The target is a bacterial type II toxin-antitoxin system MqsA family antitoxin.

Target sequence: MKCVICKQGQTHSGMTSVILERGKTTVVIKDVPAEVCENCGEYYLSEEVTEKVQELAEQAVRHGVEIEVLRYAA

Starting antibody Fv, with VH and VL each numbered sequentially: VH: EVQLVQSGAEVKKPGASVKVSCKASGYYISLSPTHWVRQAPGQGLEWIGGILARHDRTIYRRKFQGRVTMTADTSTSTVYMELSSLRSEDTAVYYCARQLLFHLDYWGQGTLVTVSS VL: DVQVTQSPSSLSASVGDRVTITCRSSQSLLLDDGKNLLSWYLHKPGKAPQLLIYEASNRASGVPDRFSGSGSGTDFTLTISSLQPEDFATYYCMQGYSSEDTFGQGTKVEIK

Modelled complex:
Amino acid sequence: MKCVICKQGQTHSGMTSVILERGKTTVVIKDVPAEVCENCGEYYLSEEVTEKVQELAEQAVRHGVEIEVLRYAA
Amino acid sequence: EVQLVQSGAEVKKPGASVKVSCKASGYYISLSPTHWVRQAPGQGLEWIGGILARHDRTIYRRKFQGRVTMTADTSTSTVYMELSSLRSEDTAVYYCARQLLFHLDYWGQGTLVTVSS
Amino acid sequence: DVQVTQSPSSLSASVGDRVTITCRSSQSLLLDDGKNLLSWYLHKPGKAPQLLIYEASNRASGVPDRFSGSGSGTDFTLTISSLQPEDFATYYCMQGYSSEDTFGQGTKVEIK
């Protein structure tokens, strides 16, 4: 797929780490399936993956810690 | 639920600048690009550009290069579009929209910008 | 750049009519994975645009079955099988293939 932001490279299926900040919590989610741009390295998530990533991040925020690291498929 | 709420209508004189805000809720703006699209009176939809808040990565339509700046504040979940050197032709309703993969699935309510002397 | 052109520019129709709108691209929107980067939007004055169809043929969530999309490559069609009062609006196709996203000029569907 063509990269949406750089418009110069194509995306390929791969894995990425997603880092989200909400309130006091930083959440790192590893091994997230994504389309990854060959030129600029940006990642793009499907609707299903986006929903799961956001759910994992919200669960992590409820734990009340400053940083939490998880794997997408854990 | 995904929602995009834009700032209110603006009236500007030629040569001025306008900055429109788009506050997102129900998702993380660092995961999905935000696009800006406008419609001038009697005209169709015109794409302006997009921003991915994950490092303020932007792409602008060439027509607007040099006059438009898009920024994001992830702490307030808000995206901004600033258009400078306004002309009467810039009178339009400006929309923000979330991109999911390669389509614009949720849109803000629109912001009317009127440029008149 | 990729240009998309809609036909017709406007049409008049009655409730219950079948409406067909076409979108033609100056180059193929078909990716190697078989997806076509074309979407369809509905827009009414005073309201935000609404996504109807993505990837040429997939209905967006909450969009009624009377809306369908078809086509591949350069030629695409939006069909409304039985026009309802709420369907009088302007319809746009958009391509997401090129370096600049572009909309068609729009098709205004008016009550006859």

All structures and binding effects are computed rather than measured, and may be mistaken.

## VL Ser98Thr

VL Ser98, in CDR-L3, hydrogen bonds through its backbone to target Lys7. Predicted binding improves with threonine, and this variant becomes the parent sequence for subsequent mutations. The backbone bond persists, while VH framework residues Thr74 and Ser75 gain hydrogen bonds to target Glu21 and Gly23. Some packing against target Met1, Val4 and Lys7 is lost, so the benefit may come from a shift of the whole Fv.

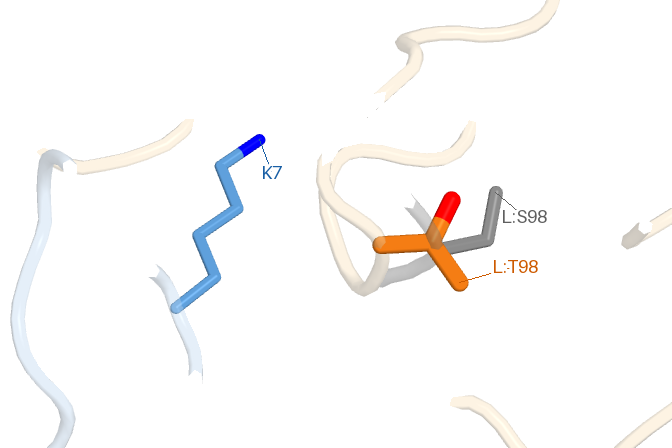
VL Ser98Thr beside target Lys7, with the old binder overlaid on the new pose, the old side chain gray, the new one orange and the target blue. The close-ups each come from a single predicted structure, whose polar contacts are dashed; the text follows the consensus of the predictions, so the two can differ.

## VL Thr98Glu

Glutamate replaces the threonine whose backbone bonds to target Lys7. The mutation is predicted to be very harmful to binding. No reliable complex emerges, which suggests that a nearby lysine is not enough to accommodate an acid here.

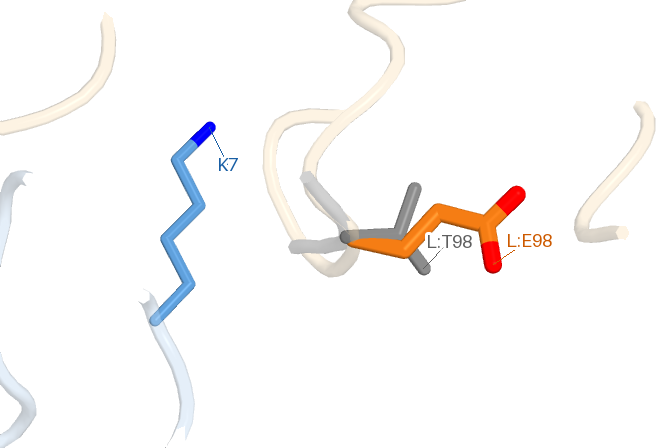
VL Thr98Glu overlaid on the earlier pose, beside target Lys7.

## VH Arg54Asp

In CDR-H2, VH Arg54 forms a salt bridge with target Glu42, rests against target Tyr43 and hydrogen bonds to its backbone. With aspartate, the modelled binder holds the target far more tightly, and the mutation is carried forward. The arginine's contacts disappear, leaving an acid close to target Glu42, while VH Leu101 gains packing against target Tyr44. Local charge does not explain the gain; removing the long arginine may let the loops settle better.

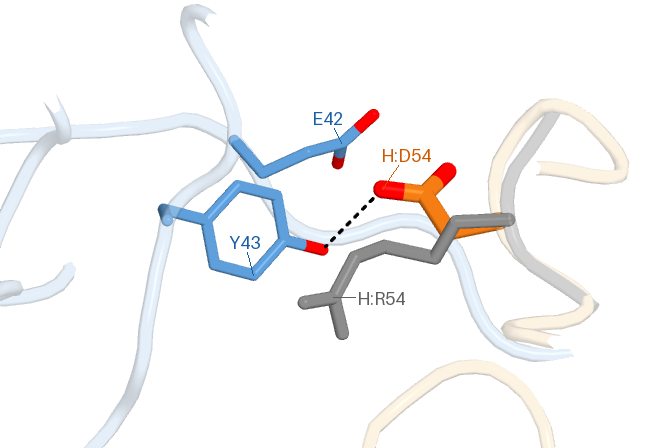
VH Arg54Asp with target Glu42 and Tyr43.

## VH Tyr28His

VH Tyr28, in CDR-H1, lies against target Leu20, Arg22, Gln54 and Ala57 and hydrogen bonds to Glu58. The histidine variant is predicted to lower affinity sharply. It loses target Ala57 and Glu58, and the bond between VH Ser75 and target Gly23 also goes. The smaller ring probably cannot span this surface between strand and helix.

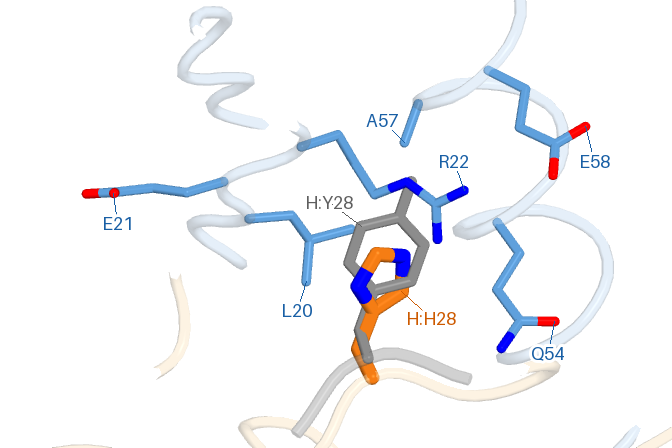
VH Tyr28His among target Leu20, Arg22, Gln54, Ala57 and Glu58.

## VH Tyr27Arg

Neighbouring VH Tyr27 only grazes target Arg22 and Gln54. With arginine, the complex is expected to be much looser than with the parent sequence. Its geometry is uncertain, and such light contacts do not explain the loss. The tyrosine may support the shape of CDR-H1, or arginine may repel target Arg22.

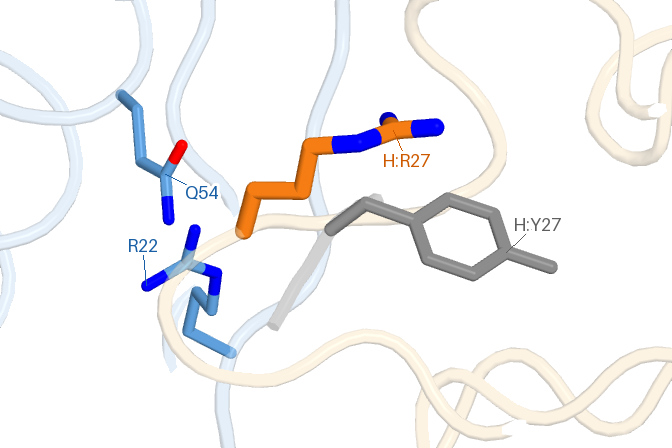
VH Tyr27Arg near target Arg22 and Gln54.

## VH Tyr28Pro

Proline removes the ring that reaches from target Leu20 and Arg22 to the helix bearing Glu58. Computed binding worsens greatly, and the binder cannot be placed with confidence. As with histidine, losing tyrosine's reach and hydroxyl is a likely cause, and proline may also distort the loop.

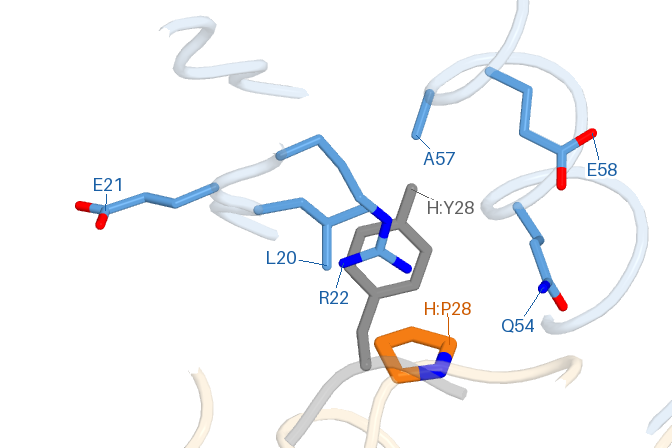
VH Tyr28Pro among target Leu20, Arg22, Gln54, Ala57 and Glu58.

## VH Leu31Val

VH Leu31, also in CDR-H1, nestles against target Leu20 and Leu45. Valine is predicted to be highly detrimental to binding and yields no dependable structure. Although still hydrophobic, it is probably too short to reach this patch.

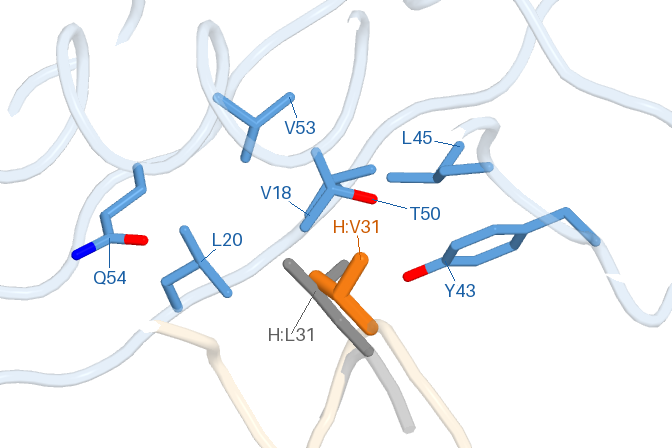
VH Leu31Val facing target Leu20, Tyr43, Leu45 and Gln54.

## VL Asp101Ser

VL Asp101, in CDR-L3, forms a salt bridge with target Lys7. After mutation to serine, the binder is expected to hold on about as tightly as the parent sequence, which is retained. Serine hydrogen bonds to the same lysine, apparently compensating for the lost charge pair.

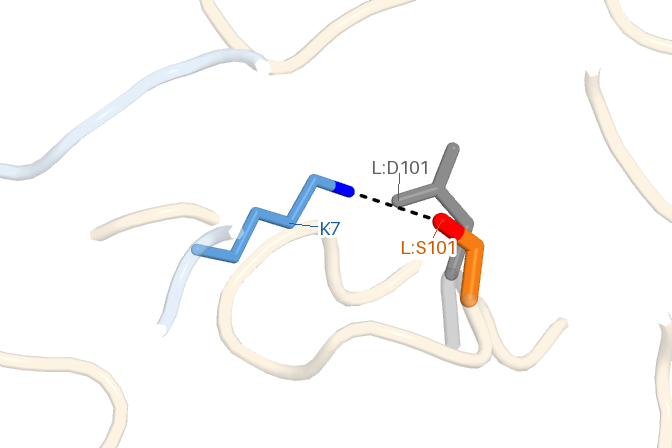
VL Asp101Ser beside target Lys7.

## VH Leu100His

VH Leu100, in CDR-H3, makes only glancing contact with target Tyr44. The histidine variant is predicted to enhance affinity and becomes the parent sequence. Its own contact is just as light, but VH Tyr28 gains packing against target Glu21, and VH Leu31 against target Gln54. The benefit therefore seems indirect, through better seating of CDR-H1.

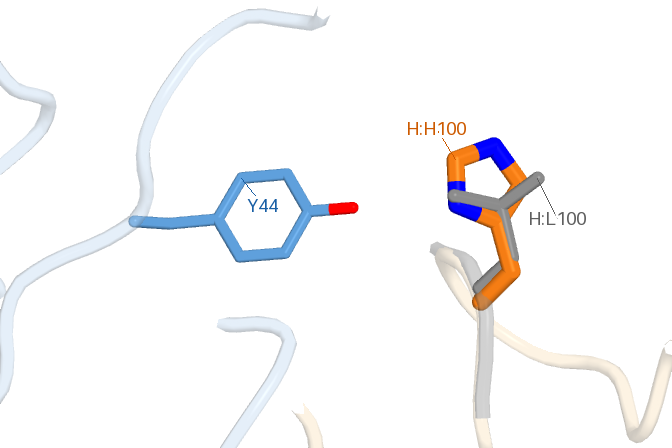
VH Leu100His beside target Tyr44.

## VL Leu37Asp

In CDR-L1, VL Leu37 leans on target Lys2. The modelled complex with aspartate is looser than that of the parent sequence. Despite its complementary charge, aspartate finds no lasting contact, suggesting that this position serves to pack against the lysine's hydrocarbon stem.

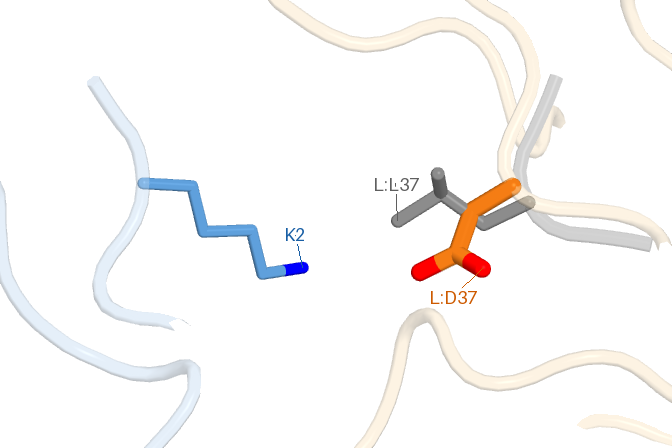
VL Leu37Asp near target Lys2.

## VH Phe102Asn

VH Phe102, in CDR-H3, presses against target loop residues Lys2, Cys3, Val4 and Lys7. Predicted binding deteriorates severely with asparagine, and no trustworthy arrangement is found. A small polar amide presumably cannot replace the ring's broad nonpolar surface.

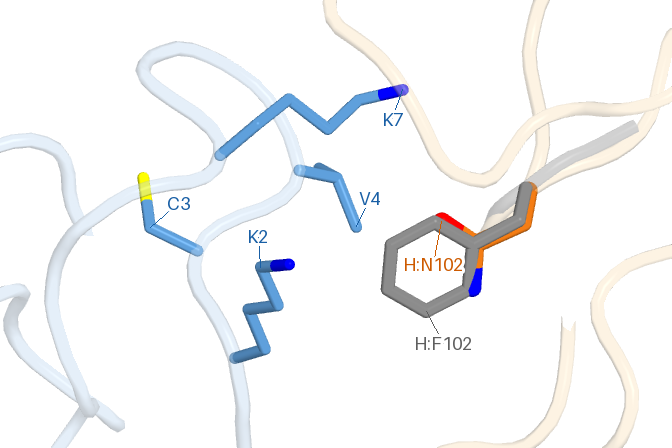
VH Phe102Asn with target Lys2, Cys3, Val4 and Lys7.

## VH Asp54Thr

VH Asp54 sits against target Glu42 despite their like charges. Threonine is inconsequential for computed binding, so aspartate stays. The new side chain just brushes target Glu42 and Tyr43. Since a neutral residue does as well, the earlier gain probably owes more to removing arginine than to adding an acid.

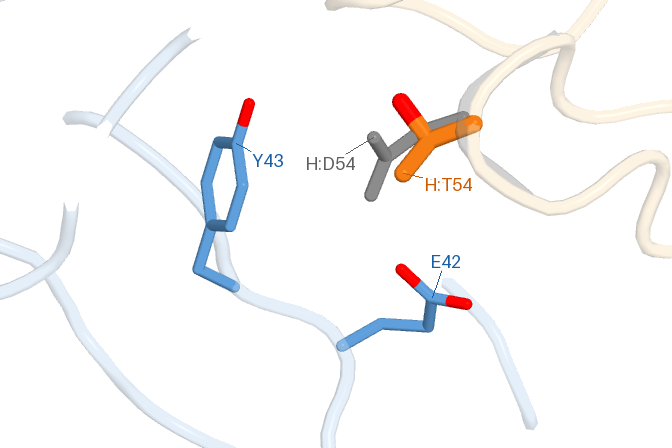
VH Asp54Thr with target Glu42 and Tyr43.

## VH Leu31His

VH Leu31 now contacts target Leu20, Tyr43 and Gln54. With histidine, the binder is predicted to hold on far more loosely than the parent sequence does, and its placement is unresolved. Taken with valine, this suggests that the site needs both leucine's shape and its nonpolar character.

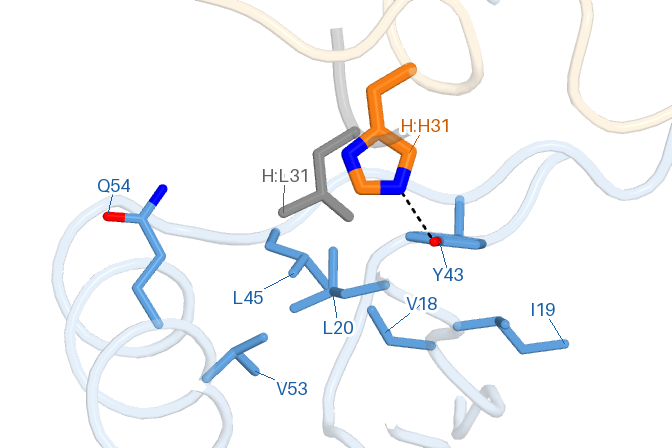
VH Leu31His facing target Leu20, Tyr43, Leu45 and Gln54.

## VH Gln99Glu

VH Gln99, in CDR-H3, hydrogen bonds to the backbone of target Val4. The glutamate variant has much lower predicted affinity. It only skims target Val4 and Lys7, and VH Tyr28 loses its packing against target Glu21. The likely reason is that an amide can donate a hydrogen bond to a backbone carbonyl, whereas a carboxylate cannot.

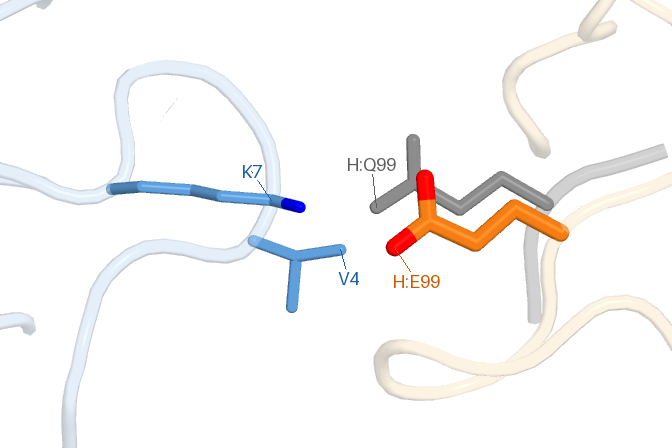
VH Gln99Glu near target Val4 and Lys7.

## VH Phe102Gln

Glutamine replaces the ring that covers target Lys2, Cys3, Val4 and Lys7. The resulting complex is expected to be far looser than with the parent sequence. Of those contacts only Val4 remains, and VH also loses packing against target Glu21 and Tyr43. Both amide variants point to phenylalanine as an anchor for the wider interface.

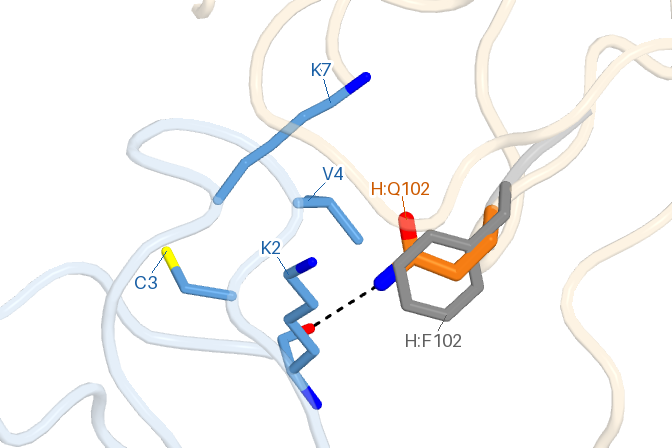
VH Phe102Gln with target Lys2, Cys3, Val4 and Lys7.

## VL Leu30Gln

VL Leu30, in CDR-L1, has no persistent contact with the target. Predicted binding holds with glutamine, and the parent sequence is unchanged. Glutamine does not engage the target either, which probably explains the tolerance.

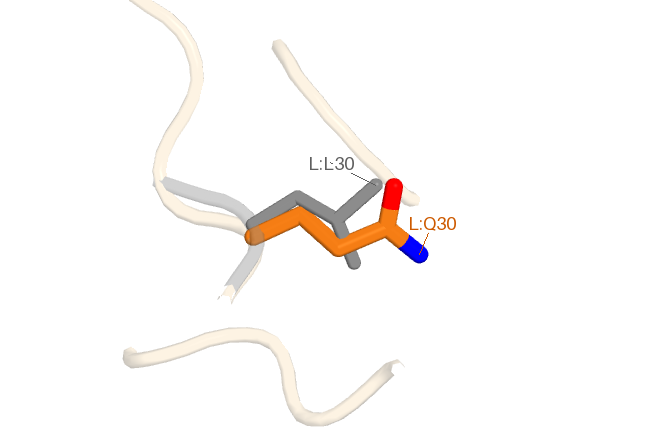
VL Leu30Gln, with no target residue close enough to show.

## VL Thr98Trp

Tryptophan replaces VL Thr98, whose backbone still bonds to target Lys7. The mutation is harmful to modelled binding. That bond gives way to a marginal contact, and VL Ser99 loses its hydrogen bond to target Cys6, although VL Tyr97 gains packing against target Lys2. Like glutamate, tryptophan may be too large to preserve the fit of the CDR-L3 backbone.

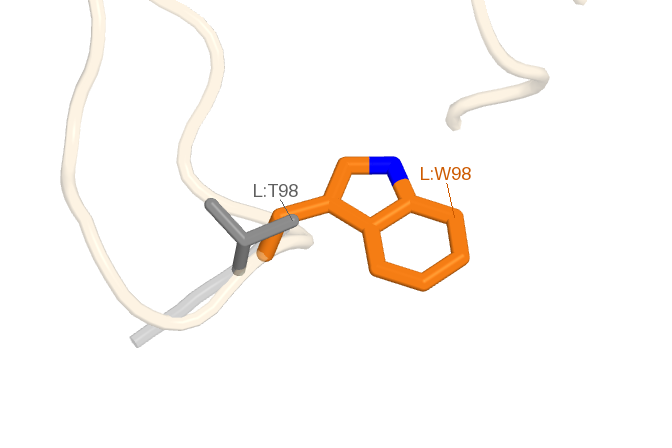
VL Thr98Trp, with no target residue close enough to show.

## VH Arg57Tyr

VH Arg57, in CDR-H2, forms a salt bridge with target Glu42 and a hydrogen bond to the backbone of target Cys40. With tyrosine, the predicted grip is about as tight as before, and the parent sequence is kept. Tyrosine instead rests on target Ile5, VH His55 packs against target Glu42 and Tyr43, and VH Asp54 trades one acidic target neighbour, Glu42, for another, Glu21. With some packing lost elsewhere, the changes appear to balance.

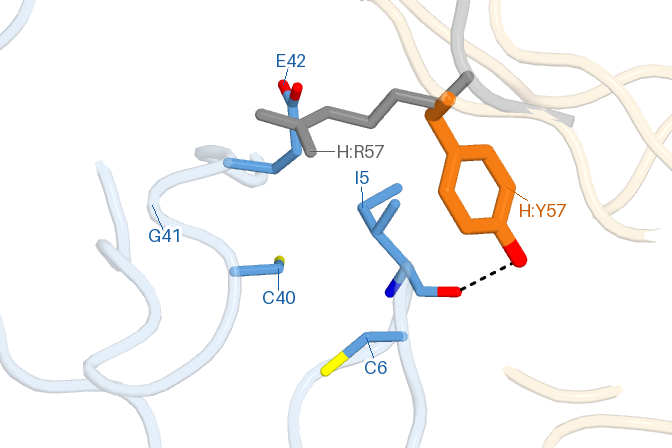
VH Arg57Tyr among target Ile5, Cys40 and Glu42.

## What the target wants from a binder

The best-ranked design combines VL Ser98Thr, VH Arg54Asp and VH Leu100His. It is predicted to bind far better than the starting Fv, through a confidently modelled interface.

Final sequence: VH: EVQLVQSGAEVKKPGASVKVSCKASGYYISLSPTHWVRQAPGQGLEWIGGILADHDRTIYRRKFQGRVTMTADTSTSTVYMELSSLRSEDTAVYYCARQHLFHLDYWGQGTLVTVSS VL: DVQVTQSPSSLSASVGDRVTITCRSSQSLLLDDGKNLLSWYLHKPGKAPQLLIYEASNRASGVPDRFSGSGSGTDFTLTISSLQPEDFATYYCMQGYTSEDTFGQGTKVEIK

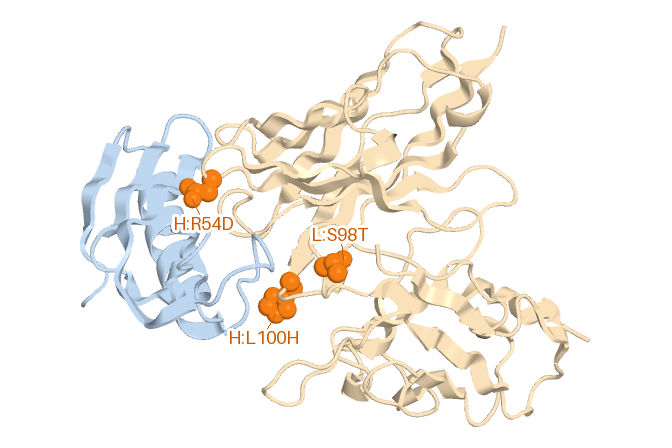
The final complex, with the target pale blue, the binder pale orange and the side chains that differ from the start as orange spheres.

The predictions favor three packing anchors: tyrosine at VH 28 to reach from target Leu20 to Glu58, leucine at VH 31 beside target Leu20, and phenylalanine at VH 102 against the target's N-terminal loop. They also favor keeping VH Tyr27, the hydrogen-bond donor VH Gln99 and the nonpolar VL Leu37. Compact residues do best at VL 98 (threonine) and VH 54 (aspartate or threonine), and histidine is preferred to leucine at VH 100. VH 57, VL 30 and VL 101 each tolerate the one alternative tested.

The predictions argue against shrinking the anchors or making them polar, placing arginine at VH 27 or 54, crowding VL 98, and introducing acids at VH 99, VL 37 or VL 98. On this target, shape and backbone hydrogen bonds appear to be better guides than pairing opposite charges.